# Fitting a minibinder to the helices and strand edge of a PHP domain

The binder covered a surface of its target, a PHP domain-containing protein from Bacillota, where a helical patch lay beside an exposed strand. The patch offered greasy side chains bordered by charged ones, while the strand offered backbone groups for hydrogen bonding.

Target sequence: MLCDYHVHTIYSDDSVYKMEDVIKDGIKKGINELCFTDHVDYGIKRDVDDPLGPVYLNGQPISNVDYPEYYKEYLYLKEKYKDQMTLKFGLEFGIQVHTIPKYEALFKQYPFDFIILSIHQVDDLEFWTGDYQKGRTEKEFEYP

Starting binder, 63 residues: SLNVSEFFAMLQEILAQEARGEGISLEEALRALAREADGLRVPVRREGDRITVAIAPRDESQN

The two are predicted to dock like this:
Amino acid sequence: MLCDYHVHTIYSDDSVYKMEDVIKDGIKKGINELCFTDHVDYGIKRDVDDPLGPVYLNGQPISNVDYPEYYKEYLYLKEKYKDQMTLKFGLEFGIQVHTIPKYEALFKQYPFDFIILSIHQVDDLEFWTGDYQKGRTEKEFEYP
Amino acid sequence: SLNVSEFFAMLQEILAQEARGEGISLEEALRALAREADGLRVPVRREGDRITVAIAPRDESQN
């Protein structure tokens, strides 16, 4: 049995792959169970419905995962592929101390099977990109 | 295993204990853990109303 529990789709800003295409590719690779864990980063990005509007990264609008659409598509694909692959529902939370209450609220709102807690933000900057260690670097975030 | 509120309370307490032990803020404790763990990732599994956390042990069993 082969599982993949660290999977990103177009629902977060670090992937271009549609959720269904990820499933199809996993089936070809012999993956039996797959958990979607798209990235949420409170403190860096805002939710889709935030009244302040989107954050811009290099002129492109970015947002946290669109949770209602993410869950709706997951449910649809879970049923469609139920005889070929087991699908699980999750996210990856980029936590900071001040953002923990937002993650608790989100976690209670949907029936997540799995969450990755990741520590990659300090002072609303990301470790993964080197932004914290280099100060403000090549990424240009605009908070209108 | 923990329920959701117990899990997030435990997370807050772990971070507070690290900060008290080092005489540093919770944010400084998170930075220290992130540097030591090289970007710590903690898998959290939910079954019904119960949460199980697999905090990575030093003996490095893969799971």

The binder laid two helices over this surface and paired its first strand with the target's. Each round edited the reference, meaning the best binder so far. All structures and outcomes here were computed from models of the interface, and none was measured.

## The helical patch and its surroundings

Round 1 changed L to I at position 15, in the binder's first helix, where leucine only grazed target V97 and I100. Predicted affinity rose sharply, and this design became the reference. I15 settled against V97, and elsewhere binder R45 gained contact with target F114. Isoleucine branches closer to the backbone, which probably put its bulk within better reach of V97.

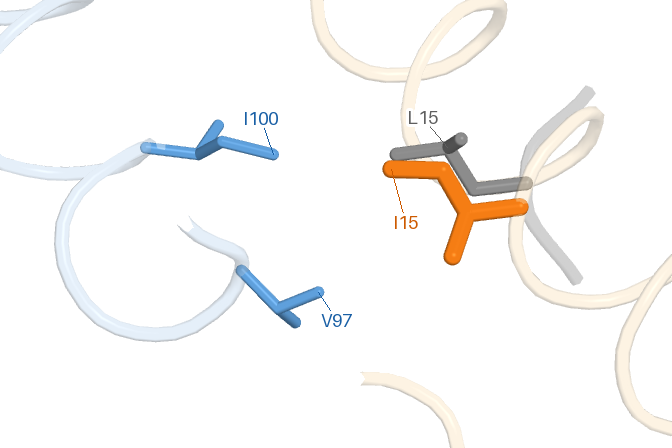
L to I at position 15, with the old side chain in gray, the new one in orange, and target V97 and I100 in blue. In every panel, a dashed line is a polar contact in that particular model; the text goes by what most predictions agree on, which may be fewer bonds.

Round 2 tried F to W at position 8, where the ring lay among target I100, Y103, E104 and F107. Predicted affinity was essentially unchanged, so the reference stayed. Tryptophan kept those neighbors and reached target F93, but binder S5 lost its hydrogen bond to target K108. The gain and loss may have offset each other.

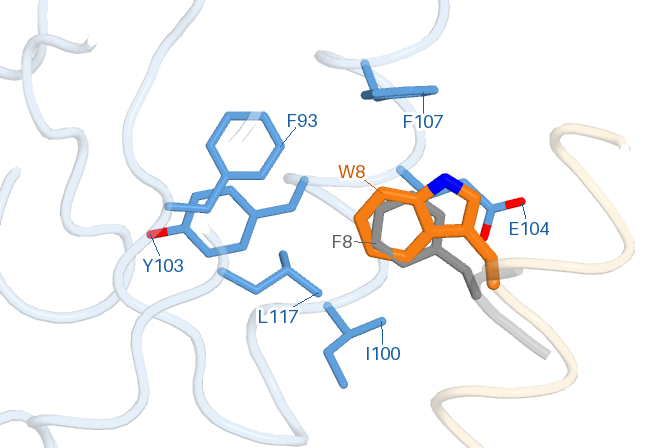
F to W at position 8, among target F93, I100, Y103, E104 and F107.

Round 3 combined L to G at position 11, L to G at position 30 and R to Q at position 41. Between them, the leucines had covered target I95, Q96, V97, I100 and I119, while the arginine formed a salt bridge with target E92. The set was predicted to impair binding severely, and no reliable bound arrangement emerged. Glycine removes hydrophobic bulk and loosens helices, and glutamine lacks a charge, so any of the edits could have contributed.

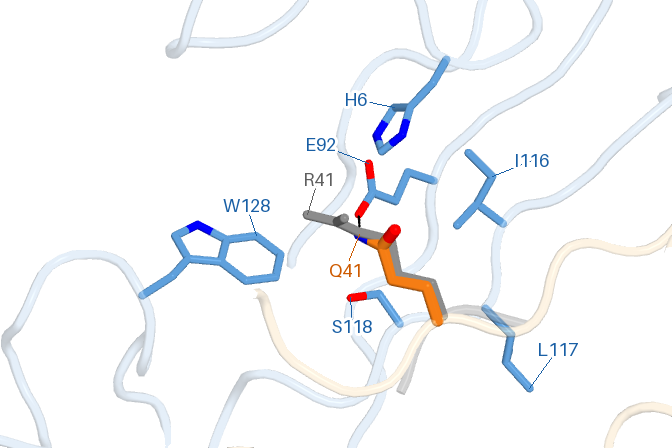
R to Q at position 41, near target H6, E92 and I116.

Round 4 made four edits: S to R at position 5, F to I at position 7, F to M at position 8 and R to Q at position 35. The serine had hydrogen-bonded to target E104 and K108, binder F7 touched target L117, and binder F8 sat in the helical patch. Position 35 had no lasting partner. Predicted affinity was far lower, and the binder could not be placed with confidence. Losing both rings, or putting a positive charge near target K108, may have been responsible.

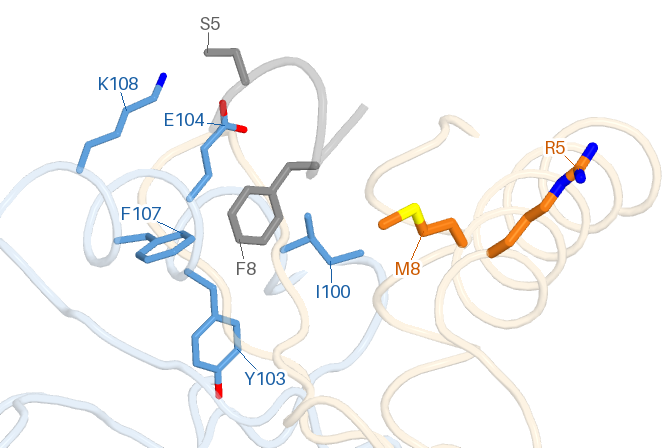
F to M at position 8 and S to R at position 5, overlaid on the earlier pose beside target Y103, E104, F107 and K108.

Round 5 changed only F to L at position 8, replacing the ring that met target I100, Y103, E104 and F107. Predicted affinity fell steeply, leaving no dependable model of the complex. Since tryptophan had been tolerated, this site seemed to need a broad aromatic face that a smaller hydrophobic side chain could not supply.

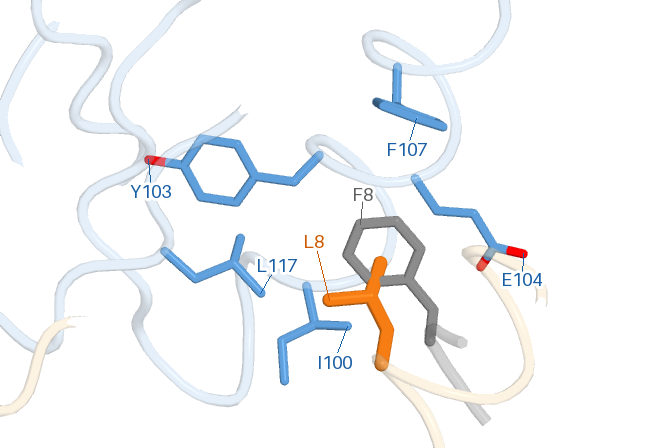
F to L at position 8, with target I100, Y103, E104 and F107.

## Where the helices meet the strand edge

Round 6 introduced V to I at position 42, a binder strand residue whose backbone hydrogen-bonded to that of target L117. Predicted affinity held about level, and the edit was not kept. Isoleucine made the same bond and added no contact, consistent with an interaction that ran through the backbone.

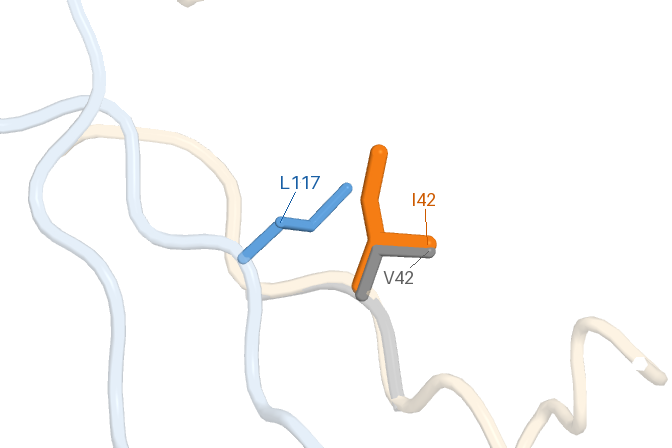
V to I at position 42, beside target L117.

Round 7 brought together S to Y at position 5, L to I at position 26, A to T at position 34 and I to T at position 51. The serine had bonded to target E104 and K108, and the others touched target V97, I119 and F107, respectively. Predicted affinity was much lower. The binder shifted, so that its L40 paired with target L117 instead of I119, and its V42 with target I115. Threonine at position 34 may have crowded the strand edge, though no edit was tested separately.

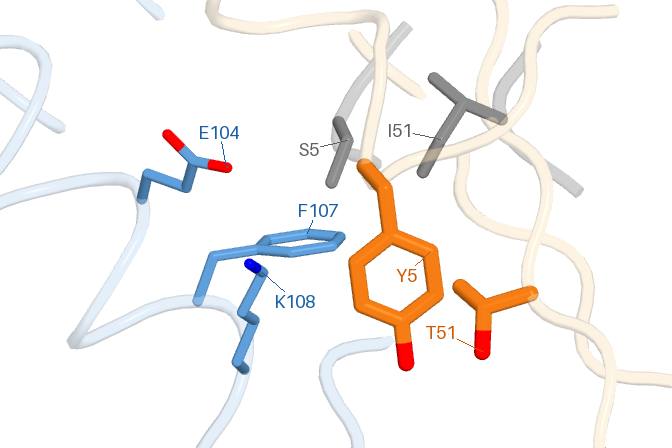
S to Y at position 5 and I to T at position 51, near target E104, F107 and K108.

Round 8 joined F to W at position 8, L to D at position 26 and V to I at position 42. The old residues had met the target's helical patch, its V97 and its L117 backbone, respectively. The combination was predicted to improve binding, and all three edits entered the reference. W8 again reached target F93, while D26 and I42 kept their predecessors' partners. Two of these edits had been neutral alone, pointing to the aspartate or a joint effect, but the contacts did not explain the gain.

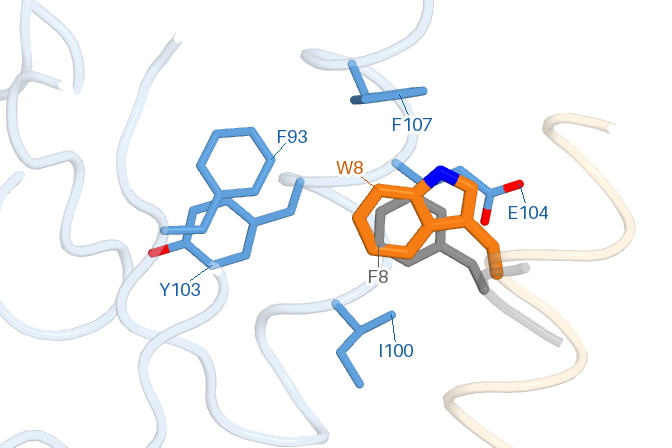
F to W at position 8, surrounded by target F93, I100, Y103, E104 and F107.

Round 9 tested L to R at position 11, A to D at position 34, G to E at position 39 and P to S at position 43. The leucine had rested on target I100, the alanine on target I119 and the proline on target F114, while the glycine just brushed I119. Predicted affinity dropped a long way, with no trustworthy placement of the binder. Pressing charges against greasy side chains probably carried a cost, because charged groups give up water reluctantly.

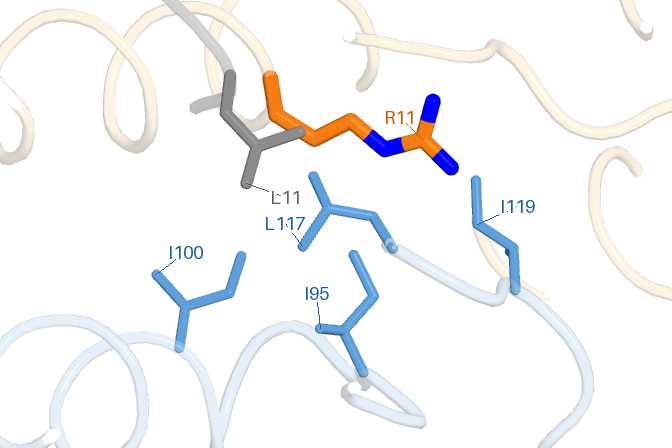
L to R at position 11, superimposed on the earlier pose near target I95, I100, L117 and I119.

## Along the paired strands

Round 10 comprised W to N at position 8, L to M at position 40, V to L at position 44 and R to I at position 46. The tryptophan had filled the helical patch, and the leucine and valine paired with target I119 and I115. The arginine's side chain hydrogen-bonded to the backbone of target F107 and Y110. These edits were predicted to impair binding greatly. Strand pairing survived, but N8 kept only target I100 and E104, and I46 could not replace the arginine's side-chain bonds. Losing the ring was a plausible contributor, given round 5.

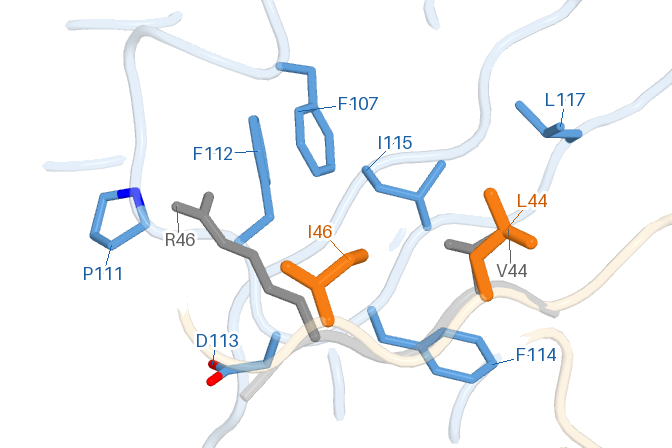
R to I at position 46 and V to L at position 44, with target F107, F112, D113, I115 and L117.

Round 11 changed L to N at position 30, R to E at position 41 and R to E at position 46. The leucine had nestled among target I95, Q96, V97 and I119. Binder R41 paired with target E92, and binder R46 lay against target D113. Predicted affinity was far below the reference's, and the binding arrangement was uncertain. Both charge reversals would have put acid beside acid, while asparagine probably weakened the hydrophobic packing.

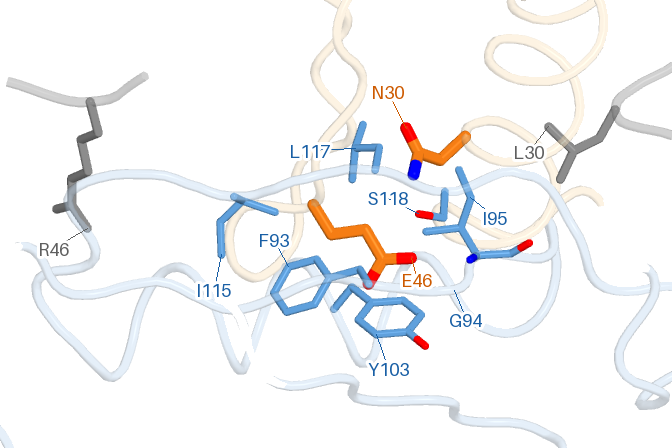
R to E at position 46 and L to N at position 30, laid onto the earlier pose, with target F93, I95, Y103, I115 and L117.

Round 12 made a single edit, V to S at position 44. Besides its backbone bond, the valine had leaned on target I115 and L117. Predicted affinity fell sharply. Serine preserved the bond to I115 but lost the packing, suggesting that strand pairing here needed a hydrophobic side chain to support it.

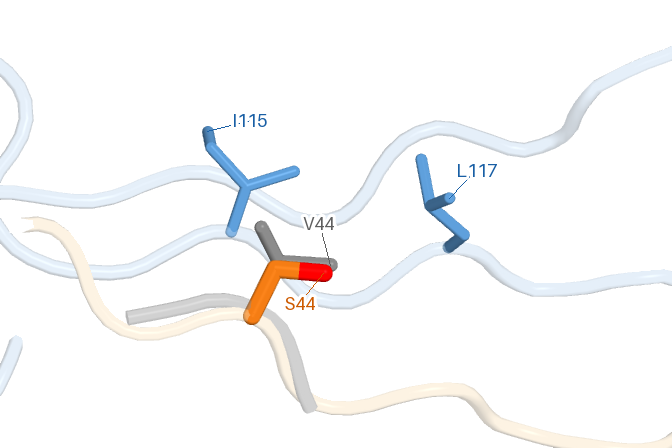
V to S at position 44, facing target I115 and L117.

Round 13 paired I to F at position 15 with R to Y at position 46. The isoleucine had touched target V97, and the arginine bonded to the backbone of target F107 and Y110. The pair was predicted to impair binding heavily, and no convincing complex resulted. Phenylalanine may have been too bulky, or tyrosine unable to reproduce arginine's hydrogen bonds.

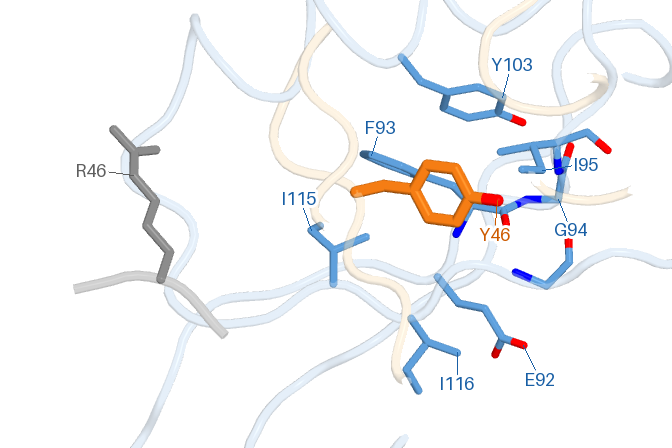
R to Y at position 46, overlaid on the earlier pose, with target E92, F93, Y103 and I115.

## The rim of the interface

Round 14 tried S to D at position 5 and P to L at position 43. By then the serine only skimmed target K108, while the proline rested on target F114. Predicted affinity rose, and both edits were carried forward. D5 formed a salt bridge with K108 despite lying near target E104, L43 stayed on F114, and binder I42 gained packing against target L117. However, binder L40 lost its backbone bond and binder R41 its salt bridge. The new charge pair could have helped, as could removing proline, which suits strands poorly.

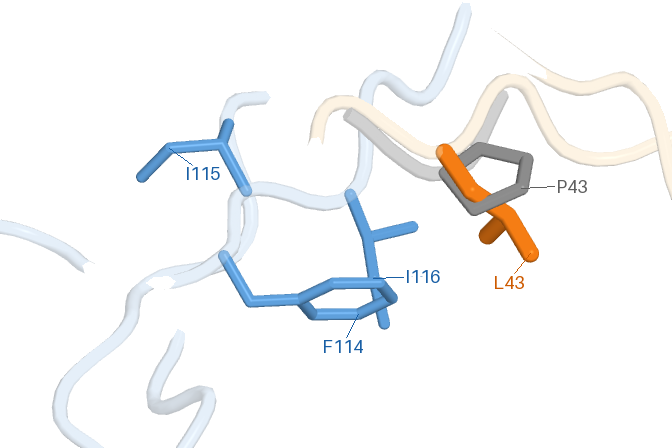
P to L at position 43, alongside target F114, I115 and I116.

Round 15 combined E to R at position 22, L to F at position 40, I to V at position 51 and R to E at position 58. Of the old residues, only the isoleucine had a steady partner, target F107. Predicted affinity was higher, making this the reference. F40 lay against target I119 and restored the backbone bond, E58 hydrogen-bonded to target H120, and binder R41 regained its salt bridge. V51 stayed on F107, and R22 found no partner. The contacts at positions 40 and 58 offered a likely explanation, although neither edit was isolated.

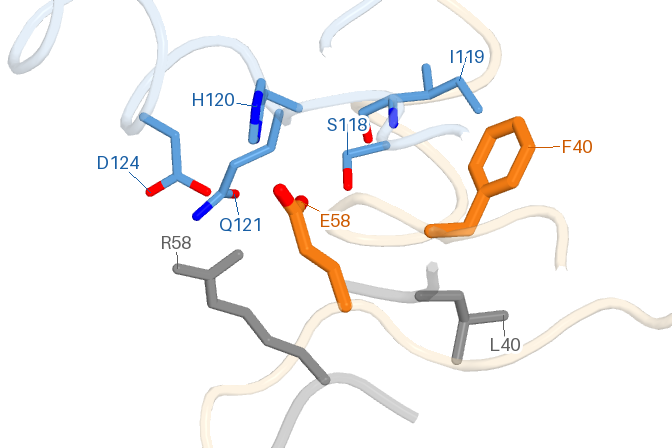
R to E at position 58 and L to F at position 40, with the old binder laid onto the new pose near target S118, I119 and H120.

Round 16 introduced A to S at position 34, R to W at position 41 and I to L at position 42. The alanine had touched target I119, the arginine paired with target E92, and the isoleucine met target L117 and I119. Predicted affinity fell. S34 kept its contact and W41 lay against target H6, I116 and S118, but the salt bridge was gone and L42 no longer reached I119. Either loss may have mattered.

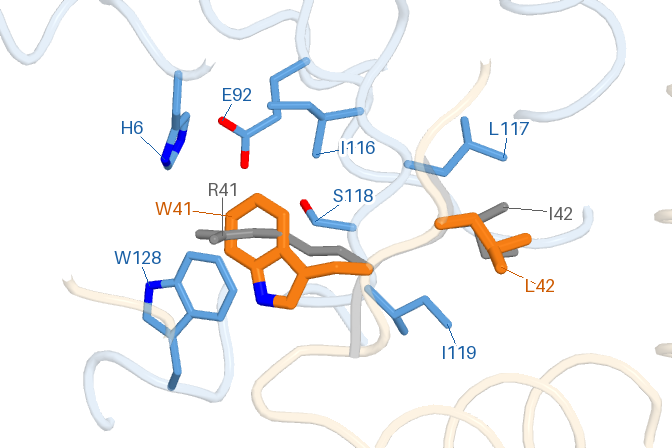
R to W at position 41 and I to L at position 42, near target H6, E92, I116, L117 and I119.

Round 17 changed Q to L at position 12 and D to L at position 38. The glutamine had rested on target I100, and the aspartate made glancing contact with target Q121. The edits were predicted to impair binding. L12 stayed on I100, L38 had no consistent partner, and binder E27 lost a hydrogen bond to target H98. The leucines perhaps added greasy surface without burying much of it.

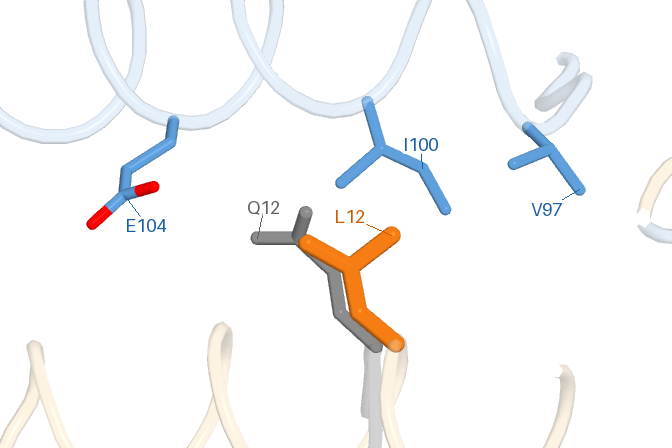
Q to L at position 12, beside target V97, I100 and E104.

## The whole interface

The best design came from round 15 and also carried the edits of rounds 1, 8 and 14. Its interface was modelled with confidence, and its predicted affinity was far higher than the starting binder's.

Final sequence: SLNVDEFWAMLQEIIAQEARGRGISDEEALRALAREADGFRILVRREGDRVTVAIAPEDESQN

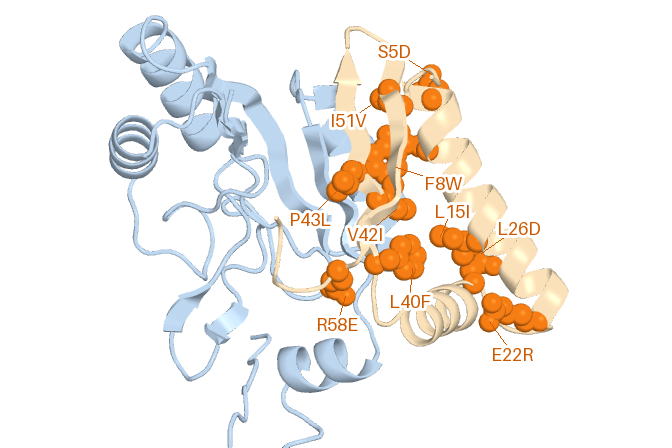
The final complex, with the target in pale blue, the binder in pale orange and the side chains that differ from the start as orange spheres.

On the helical patch, the predictions favored an aromatic residue, F or W, at binder position 8 and isoleucine at position 15 against target V97. Along the strand edge, they favored backbone pairing through binder positions 40, 42 and 44, with a hydrophobic side chain such as valine at 44. Single edits supported the side-chain preferences at 8, 15 and 44.

Grouped edits gave less certain support for leucine at binder positions 11, 30 and 43, a small alanine at 34 and phenylalanine at 40. The favored designs also matched polar groups around the rim: binder D5 with target K108, binder R41 with target E92, binder R46 with the target backbone, and binder E58 with target H120. The predictions argued against shrinking the ring at position 8 or putting serine at 44 and, more tentatively, against replacing the arginines at 41 and 46 or putting glycine or polar residues at 11, 30 and 34.